How does an antibody grip a surface that is largely content to face water? The site before us is mostly helical and rich in lysines and polar side chains, with a few hydrophobic ones among them. Any polar group buried there has to be repaid for the water it loses.

Our target is a Weissella protein containing an RNA polymerase sigma-70 region 4 domain. Nothing here is measured: both the structures and the binding outcomes are computed.

Here is the target: MAISKIFYEYFSGRYSINLKLCDITLNRLNISDATASVYNELKELINRQSETIETTLKVFPKDNQDIITKSYGKDKLTADALAKMYNTTPNHINKVRQKFTQSYKKNGGDVTSHHDILAKLH

And here is our starting antibody Fv: VH: QVQLVQSGAEVKETGESLNISCKVSGNSFTGGSVSWVRQMPGNGLEWMGRIFLDDSETNYRPSFQGHVTISADKSTSTAYLQWRSLKASDTAMYYCARGFYYDASDYSDLLIIIIWGQGTMVTVSS VL: EIVMTQSPLTLPVTPGAPASISCRSSQSLLASDGDNDLDWYLQKPGQSPQLLIYLASNLYSGVPDRFSGSGSGTDFTLKISRVEAEDVGVYYCMQNGEYLDFGQGTRLEIK

Predicted structure:
């Protein structure tokens, strides 16, 4: 699974929506123990991924933090667009993204797919 | 949000063993490092050593090598600082501190210490 | 094992005045990637240390921009453009390498 999908979902705000959906499901009156276990595992995964993203981001220089946030945010700005904004090259933008991915992994970033957790319901 | 919660204050006698703990909340206990830092009364900060959480390798300041043991239990997200035999000079405040990798590409494997526990006061009387 | 020497050890400052703290290492902290492996911490009275500046000049998130760091090689400086009452505490430089070596600390006092 591409780690960039984790970043797209986090920085676009989709993880916040997914947590709310987990809470709604967990509050259903007749939820089985098996289903509740899967959704609690998913909540824990989202929280672990979110915390590692934030701690990794905070040690990056301020401009690089902005590059990462805009790369994966709602607008999904391309390397070409960001290079123009920061008066640099697309290669530099791509290197910033690569450094963030490698740092996330080294900081123990969980790469588990949300789909793989939900697949346990079948 | 990552938080480090240390075990409570200890009052001990010389020759006793001690194990103090540092529990990491937020389930980020699979990468980066935990360091232990000593502060003797009225004195500055002194780094004692660290454990790298990915491979459990330890790195000690030479003056502490063999005197203390740093370990981690991934199942409880807890790091430990242990003495087999306390000395009066071990009277100090002990901090655990969490380090995270910065710029993990190329030849840079720097860990930046960002998050600190509240400290554990250890008093050793003779 | 790098000796880190801070100056001054005690720094009385009137509120609103600038402050400057020097840190010197016994060996160059300039790494092959061009970064200087020197971090600055503040320990306020009764509190745990907190990160201010990493890699000589990078201001940590949430730290006021009146703080700045500079220097290279063996000579480093922390500056506070206008000292405030909340800045009271002990400032430590730290070499970030195989071992983590702290300076002896600089106590900043309001007077």
């Amino acid at each position: 699974m591409a780690i960039s999908k984790i970043f797209y979902e986090y920085f676009s705000g989709r993880y916040s929506i997914n947590l709310k959906l987990c809470d709604i499901t967990l509050n259903r009156l007749n939820i089985s123990d098996a289903t509740a276990s899967v959704y609690n595992e998913l909540k824990e995964l989202i929280n672990r991924q979110s915390e590692t993203i934030e701690t990794t981001l905070k040690v990056f220089p301020k401009d690089n933090q902005d590059i990462i946030t805009k790369s994966y945010g709602k607008d999904k700005l391309t390397a070409d667009a960001l290079a123009k904004m920061y008066n640099t090259t697309p290669n530099h933008i791509n290197k910033v993204r690569q450094k963030f991915t490698q740092s996330y992994k080294k900081n123990g970033g969980d790469v588990t797919s949300h789909h793989d957790i939900l697949a346990k319901l079948h | 949000q990552v938080q480090l919660v240390q075990s409570g204050a200890e009052v001990k006698e010389t020759g006793e063993s001690l194990n103090i703990s540092c529990k990491v909340s937020g389930n980020s206990f699979t990468g980066g490092s935990v360091s232990w830092v000593r502060q003797m009364p009225g004195n500055g900060l002194e780094w004692m050593g660290r454990i790298f959480l990915d491979d459990s390798e330890t790195n000690y300041r030479p003056s502490f090598q063999g005197h203390v043991t740093i370990s981690a239990d991934k199942s409880t997200s807890t790091a430990y600082l242990q003495w087999r035999s306390l000395k009066a000079s071990d009277t100090a405040m002990y901090y655990c501190a969490r380090g995270f990798y910065y710029d993990a590409s190329d030849y840079s494997d720097l860990l930046i210490i960002i998050i600190w526990g509240q400290g554990t006061m250890v008093t050793v009387s003779s | 094992e790098i000796v880190m020497t801070q100056s001054p050890l005690t720094l009385p400052v009137t509120p609103g005045a600038p402050a400057s703290i020097s840190c010197r290492s016994s060996q160059s902290l300039l790494a092959s990637d061009g970064d200087n492996d020197l971090d600055w911490y503040l320990q306020k009275p009764g509190q745990s240390p907190q990160l201010l500046i990493y890699l000589a000049s990078n201001l940590y998130s949430g730290v006021p921009d009146r703080f700045s760091g500079s220097g290279s090689g063996t000579d480093f400086t922390l500056k506070i453009s206008r000292v405030e009452a909340e800045d009271v505490g002990v400032y430590y430089c730290m070499q970030n390498g195989e071992y983590l070596d702290f300076g002896q600390g600089t106590r900043l006092e309001i007077k």

Numbering runs sequentially along each chain. We compare each trial with the best design so far, which we call the reference.

## Trial 1: Heavy-chain F100Y and A104I

We begin in CDR-H3, adding a hydroxyl to Phe100 and bulk to Ala104. The starting design has no reliable placement on the target, so neither residue has known partners. In terms of predicted binding, the pair is a step backward from the reference. The variant's placement is just as uncertain, leaving no contacts to explain why.

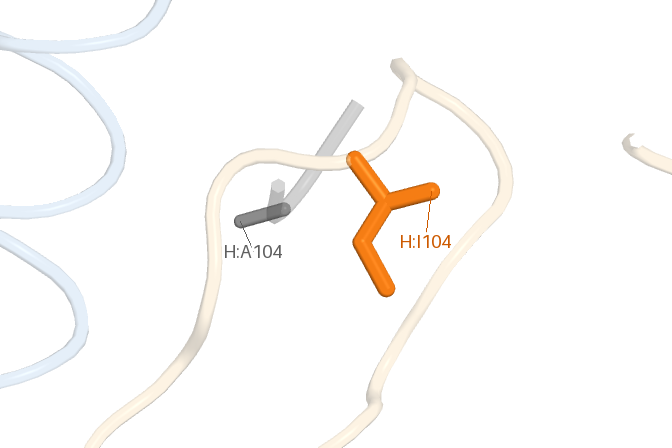
Heavy-chain A104I, with the old binder laid onto the new pose and no target residue near enough to draw; close-ups show old side chains in gray, new ones in orange and target residues in blue. Throughout, dashed lines are the polar contacts of just the one model drawn; the text follows the consensus of the predictions, so the two can differ.

## Trial 2: Heavy-chain D103V

Next, CDR-H3 Asp103, likewise without assignable contacts, becomes valine. In silico, this should raise affinity substantially, and it becomes our reference.

A defined complex now emerges. Val103 lies against the target's Gln102 and Ser103, and its backbone hydrogen-bonds to that serine. A compact hydrophobic group probably sits against this helix more easily than a carboxylate, which is costly to strip of water.

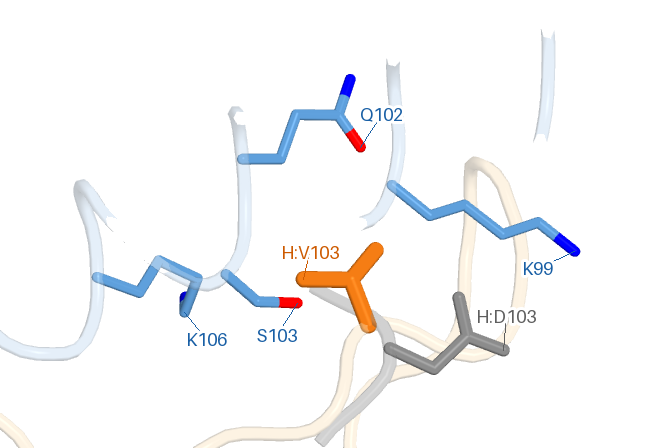
Heavy-chain D103V beside target Lys99, Gln102, Ser103 and Lys106.

## Trial 3: Heavy-chain Y101D and S105Q

Both positions are in CDR-H3. Tyr101 rests on target Lys106 and Asn107, with a backbone hydrogen bond to the latter, while Ser105 has no lasting contact. The variant is predicted to bind far worse.

We lose any dependable pose. Aspartate might seem a natural partner for lysine, but it cannot supply a ring's broad surface. That is a plausible cause, though S105Q may contribute.

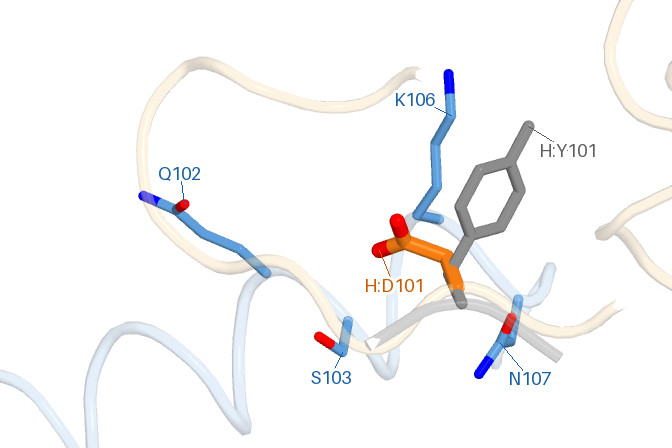
Heavy-chain Y101D with target Gln102, Ser103, Lys106 and Asn107.

## Trial 4: Heavy-chain S28L and Y102F

Ser28, in CDR-H1, hydrogen-bonds through its backbone to target Glu51. Tyr102, in CDR-H3, covers the target's hydrophobic Val59, Phe60 and Pro61. The computed binding call for this pair is a large loss.

Phe102 keeps those partners, and Leu28 lies against Glu51, Thr52 and Thr55, but the backbone bond disappears. Heavy-chain Val2 also leaves Glu51, heavy-chain Tyr101 stops packing against Asn107, and light-chain Asn58 leaves Pro61. Leucine's bulk may shift the binder, though we cannot rule out the missing hydroxyl at 102.

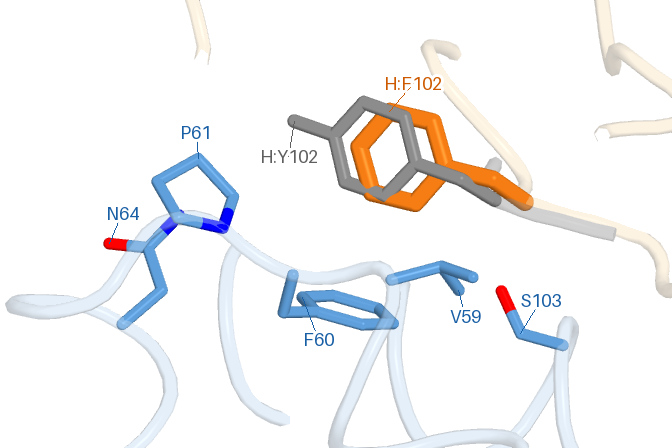
Heavy-chain Y102F with target Val59, Phe60, Pro61, Asn64 and Ser103.

## Trial 5: Heavy-chain D109Y

Asp109, in CDR-H3, lies against target Lys106 and forms a salt bridge with it. For predicted binding, tyrosine here makes the binder far inferior to the reference.

Tyr109 still touches the lysine but cannot pair with its charge, and heavy-chain Ala104 loses its backbone bond to target Lys99. New contacts appear, including a salt bridge from heavy-chain Asp54 to Lys106, yet they apparently cannot replace the original arrangement.

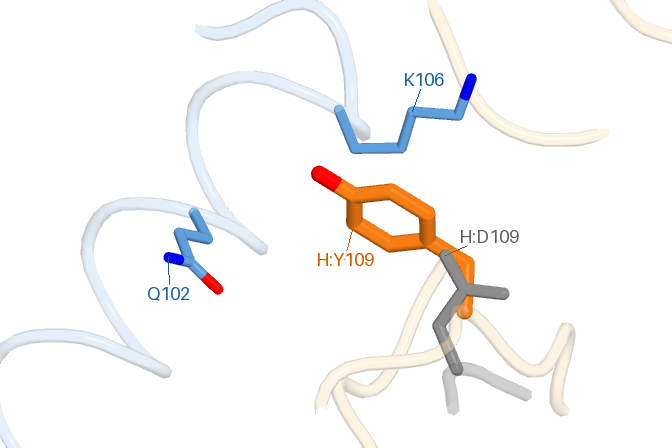
Heavy-chain D109Y beside target Gln102 and Lys106.

## Trial 6: Heavy-chain T30S and F100Y

Thr30, in CDR-H1, hydrogen-bonds to the backbone of target Gly108, and Phe100 sits against target Thr55 and Asn107. In terms of modelled binding, this pair is an improvement, and we carry both mutations forward.

Ser30 and Tyr100 keep the same partners, so the contacts do not explain the gain. F100Y also appeared in the first trial, but with a different companion and background, so we cannot assign it the credit.

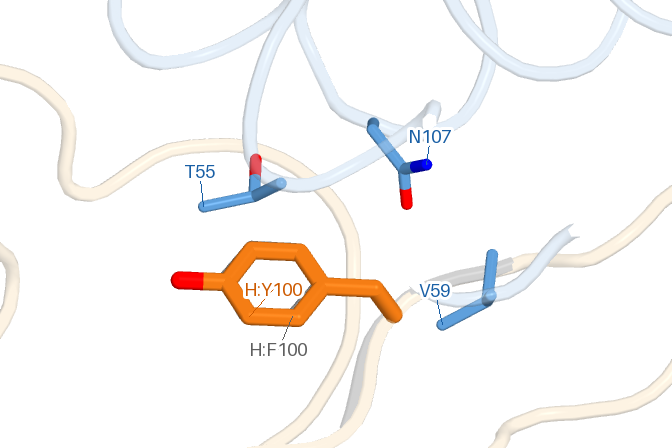
Heavy-chain F100Y with target Thr55, Val59 and Asn107.

## Trial 7: Light-chain Y60F and L100V

Now to the light chain. Tyr60, in CDR-L2, only grazes target Lys58, and Leu100, in CDR-L3, has no persistent partner. In silico, these mutations should raise affinity, and both join the reference.

Phe60 settles against Lys58, perhaps along its hydrocarbon stem, while Val100 stays out of contact. Light-chain Tyr54 gains hydrogen bonds to the target's Lys58 backbone and Gln65, and heavy-chain Tyr100 reaches Val59. The binder seems better seated, and either mutation could be responsible.

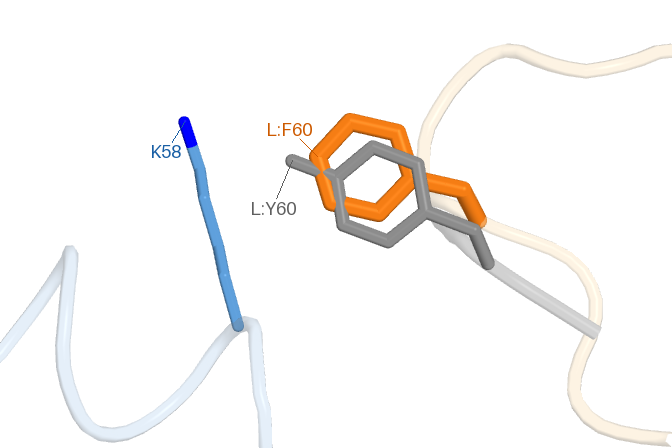
Light-chain Y60F beside target Lys58.

## Trial 8: Heavy-chain Y102N and light-chain F60K

Here we replace two rings: heavy-chain Tyr102, over target Val59, Phe60 and Pro61, and light-chain Phe60, against target Lys58. The variant is expected to bind worse.

Asn102 touches Val59 and Phe60 and hydrogen-bonds to the Val59 backbone, but gives up Pro61. Light-chain Lys60 merely brushes target Lys62, and light-chain Tyr54 loses its bond to Lys58. Despite some new contacts elsewhere, reduced ring packing or added positive charge among lysines could account for the loss.

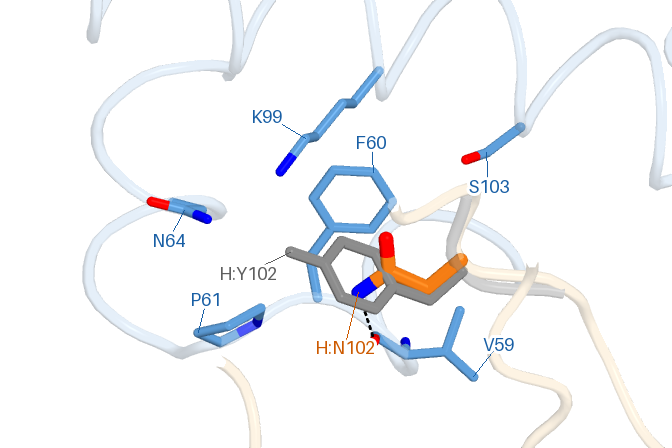
Heavy-chain Y102N with target Val59, Phe60, Pro61, Asn64, Lys99 and Ser103.

## Trial 9: Heavy-chain V34I

Val34, in CDR-H1, makes no sustained contact with the target. The predicted binding call for isoleucine is essentially no change, so we keep valine. Ile34 does not engage the target either, which probably explains the indifference.

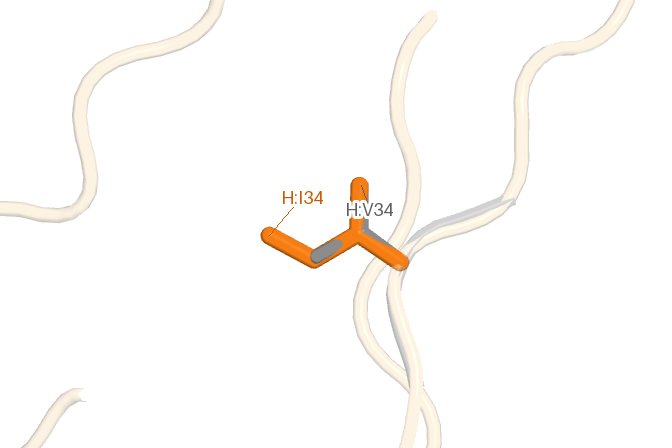
Heavy-chain V34I, with no target residue close enough to draw.

## Trial 10: Heavy-chain I112L

Ile112, in CDR-H3, presses against target Val59, and we exchange it for its isomer. In modelled binding, leucine leaves the binder far inferior to the reference.

Leu112 still reaches Val59, but look at its neighbours. Heavy-chain Tyr100 loses Val59, light-chain Tyr54 loses its bond to Gln65, and light-chain Leu55 loses Pro61. Moving one branch point seems to disturb packing across both chains.

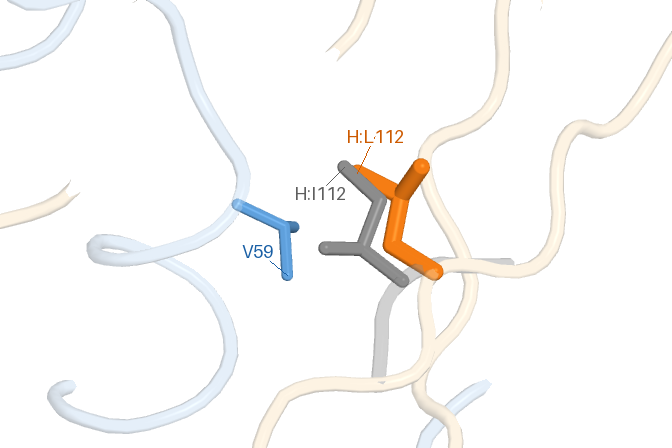
Heavy-chain I112L against target Val59.

## Trial 11: Light-chain D35N and D37N

These mutations neutralize two CDR-L1 acids. Asp35 skims target Pro61, and Asp37 has no regular partner. For predicted binding, this is neither a gain nor a loss, and the reference stands. The asparagines remain equally peripheral, suggesting that these charges contribute little.

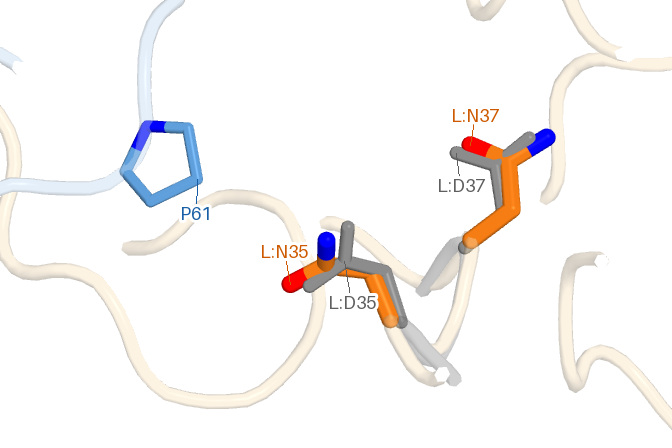
Light-chain D35N and D37N near target Pro61.

## Trial 12: Heavy-chain G31N and A104G

Gly31, in CDR-H1, lightly touches target Lys106, Asn107 and Gly108, while Ala104 makes its backbone bond to target Lys99. In silico, the pair should lower affinity sharply.

The model no longer places the binder with confidence. Asparagine may crowd a close approach, or glycine may loosen CDR-H3; we cannot separate these possibilities.

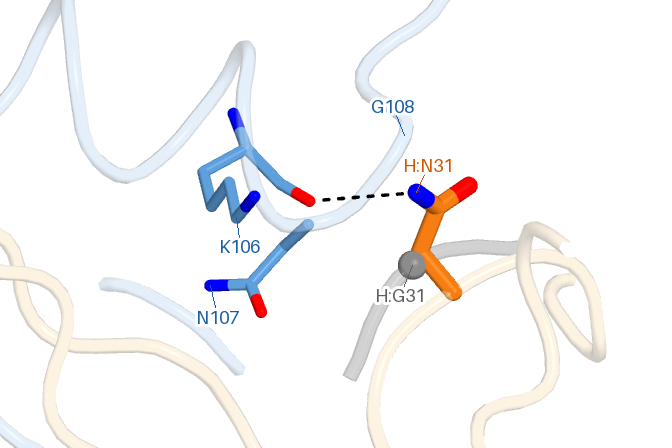
Heavy-chain G31N with target Lys106, Asn107 and Gly108.

## Trial 13: Light-chain L59E

Leu59, in CDR-L2, has only glancing contact with target Lys62. The glutamate variant is predicted to bind about equally, so we retain leucine. Glu59 is just as marginal and forms no salt bridge; an opposite charge nearby is apparently not enough.

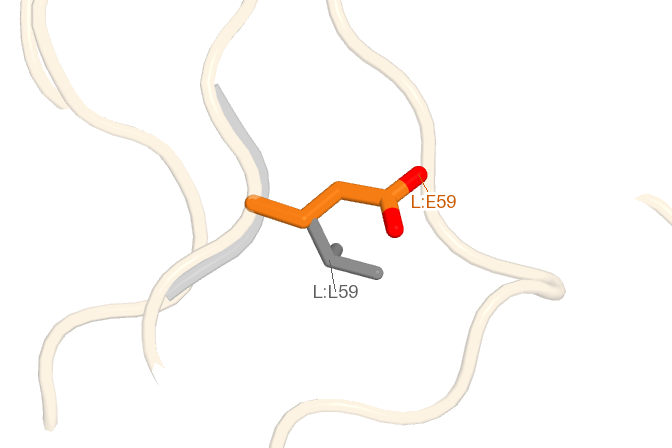
Light-chain L59E, with no target residue near enough to be shown.

## Trial 14: Heavy-chain V103G

We return to Val103, which now nestles against target Gln102, Ser103 and Lys106 and keeps its backbone bond to Ser103. The computed binding call for glycine is a large loss.

Gly103 only brushes Lys99 and Ser103. Its backbone bond goes, as does that of heavy-chain Ala104, and contacts rearrange in both chains. Valine's benefit therefore seems to go beyond removing a charge: its side chain probably fills space and steadies the loop.

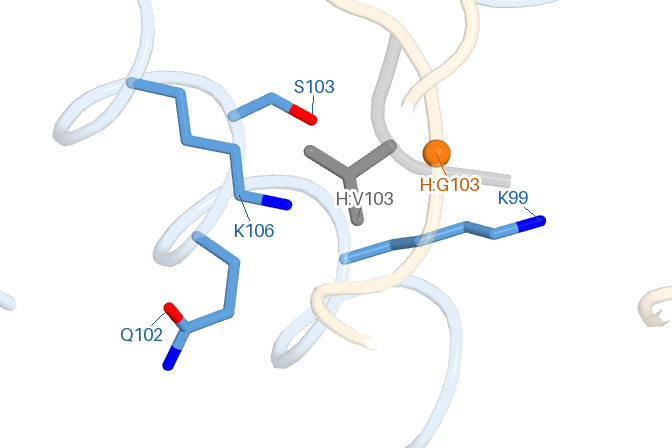
Heavy-chain V103G with target Lys99, Gln102, Ser103 and Lys106.

## Trial 15: Heavy-chain V103P

Now proline replaces that same valine, with its packing and its bond to target Ser103. In predicted binding, this makes the binder far inferior to the reference.

Pro103 contacts target Phe60, Lys99 and Ser103, but the backbone bonds from heavy-chain positions 103 and 104 vanish, even as Tyr101 picks one up to Ser103. Proline lacks an amide hydrogen and restricts the backbone, so hydrophobicity alone is probably insufficient here.

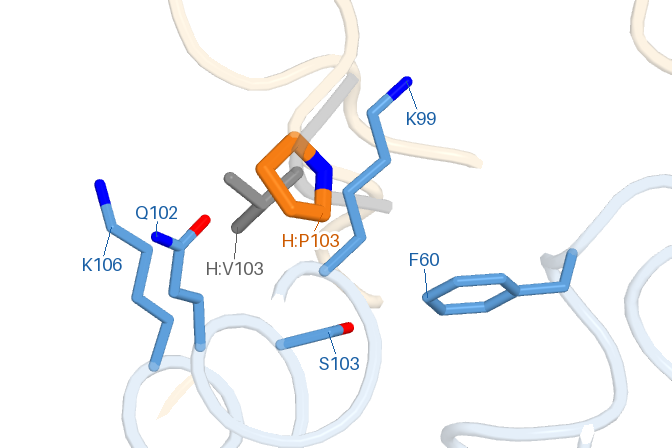
Heavy-chain V103P with target Phe60, Lys99, Gln102, Ser103 and Lys106.

## Trial 16: Heavy-chain Y101W and light-chain S61W

Heavy-chain Tyr101 rests on target Lys106 and bonds through its backbone to Asn107. Light-chain Ser61, in CDR-L2, grazes target Lys62. In terms of expected binding, the two tryptophans bring neither gain nor loss, and we adopt neither.

Trp101 preserves the tyrosine's contacts, while Trp61 finds no stable partner. Heavy-chain position 101 seems to accept either ring.

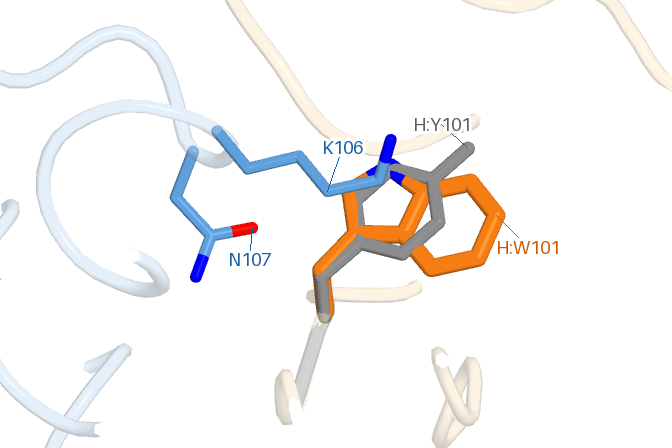
Heavy-chain Y101W beside target Lys106 and Asn107.

## Trial 17: Heavy-chain S30T and Y100F

These mutations undo trial 6. Ser30 bonds to the target's Gly108 backbone, and Tyr100 touches target Thr55, Val59 and Asn107. In silico, the reversal should leave affinity about the same, so the reference stays.

Thr30 keeps the bond, and Phe100 gives up only Val59. The earlier advantage may depend on the background, since the light chain has changed in between.

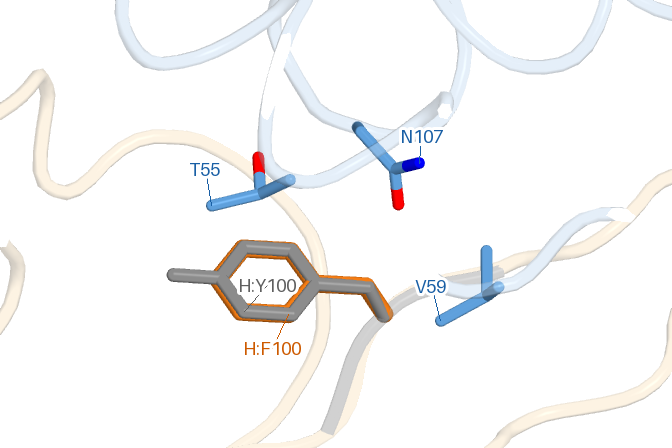
Heavy-chain Y100F with target Thr55, Val59 and Asn107.

## What this target wants

Our best design comes from trial 7 and carries heavy-chain T30S, F100Y and D103V with light-chain Y60F and L100V. It has a confidently modelled interface and is predicted to bind far better than the start.

Here is its sequence: VH: QVQLVQSGAEVKETGESLNISCKVSGNSFSGGSVSWVRQMPGNGLEWMGRIFLDDSETNYRPSFQGHVTISADKSTSTAYLQWRSLKASDTAMYYCARGYYYVASDYSDLLIIIIWGQGTMVTVSS VL: EIVMTQSPLTLPVTPGAPASISCRSSQSLLASDGDNDLDWYLQKPGQSPQLLIYLASNLFSGVPDRFSGSGSGTDFTLKISRVEAEDVGVYYCMQNGEYVDFGQGTRLEIK

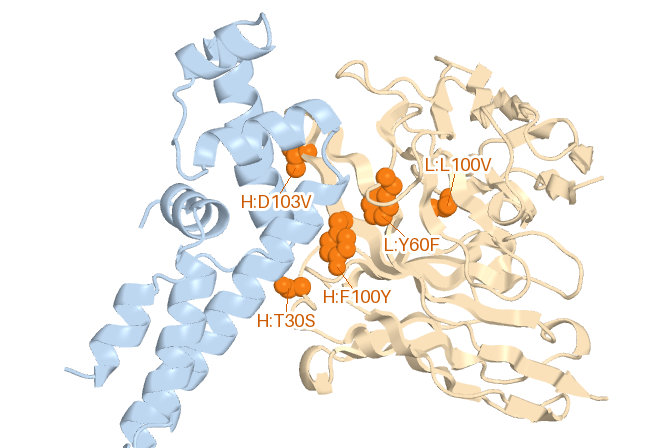
The final complex, with the target in pale blue, the binder in pale orange and side chains that differ from the start as orange spheres.

The predictions favor an interface centred on CDR-H3. In the heavy chain, they favor valine at 103, packed against the target helix with its backbone bonded to Ser103, and aspartate at 109, paired with target Lys106. Aromatic rings suit positions 100 and 101, with some latitude. Tyr102 covers the target's Val59 to Pro61 patch, and Ile112 and Ile114 close in on Val59.

Around that core, the favored design keeps heavy-chain Ser28 and Ala104, whose backbones bond to target Glu51 and Lys99, and a small hydroxyl side chain at 30 for target Gly108. The light chain supplies Tyr54 for hydrogen bonding, Leu55 and Asn58 against target Pro61, and Phe60 against target Lys58.

The models argue against aspartate, glycine or proline at heavy-chain 103, tyrosine at 109 and leucine at 112. More tentatively, since those mutations came in pairs, they discourage small polar replacements for the contacting rings and extra bulk at heavy-chain 28 or 31. Changing peripheral charges offers little. What the predictions favor is close fit, intact backbone hydrogen bonds and charge placed where it actually pairs.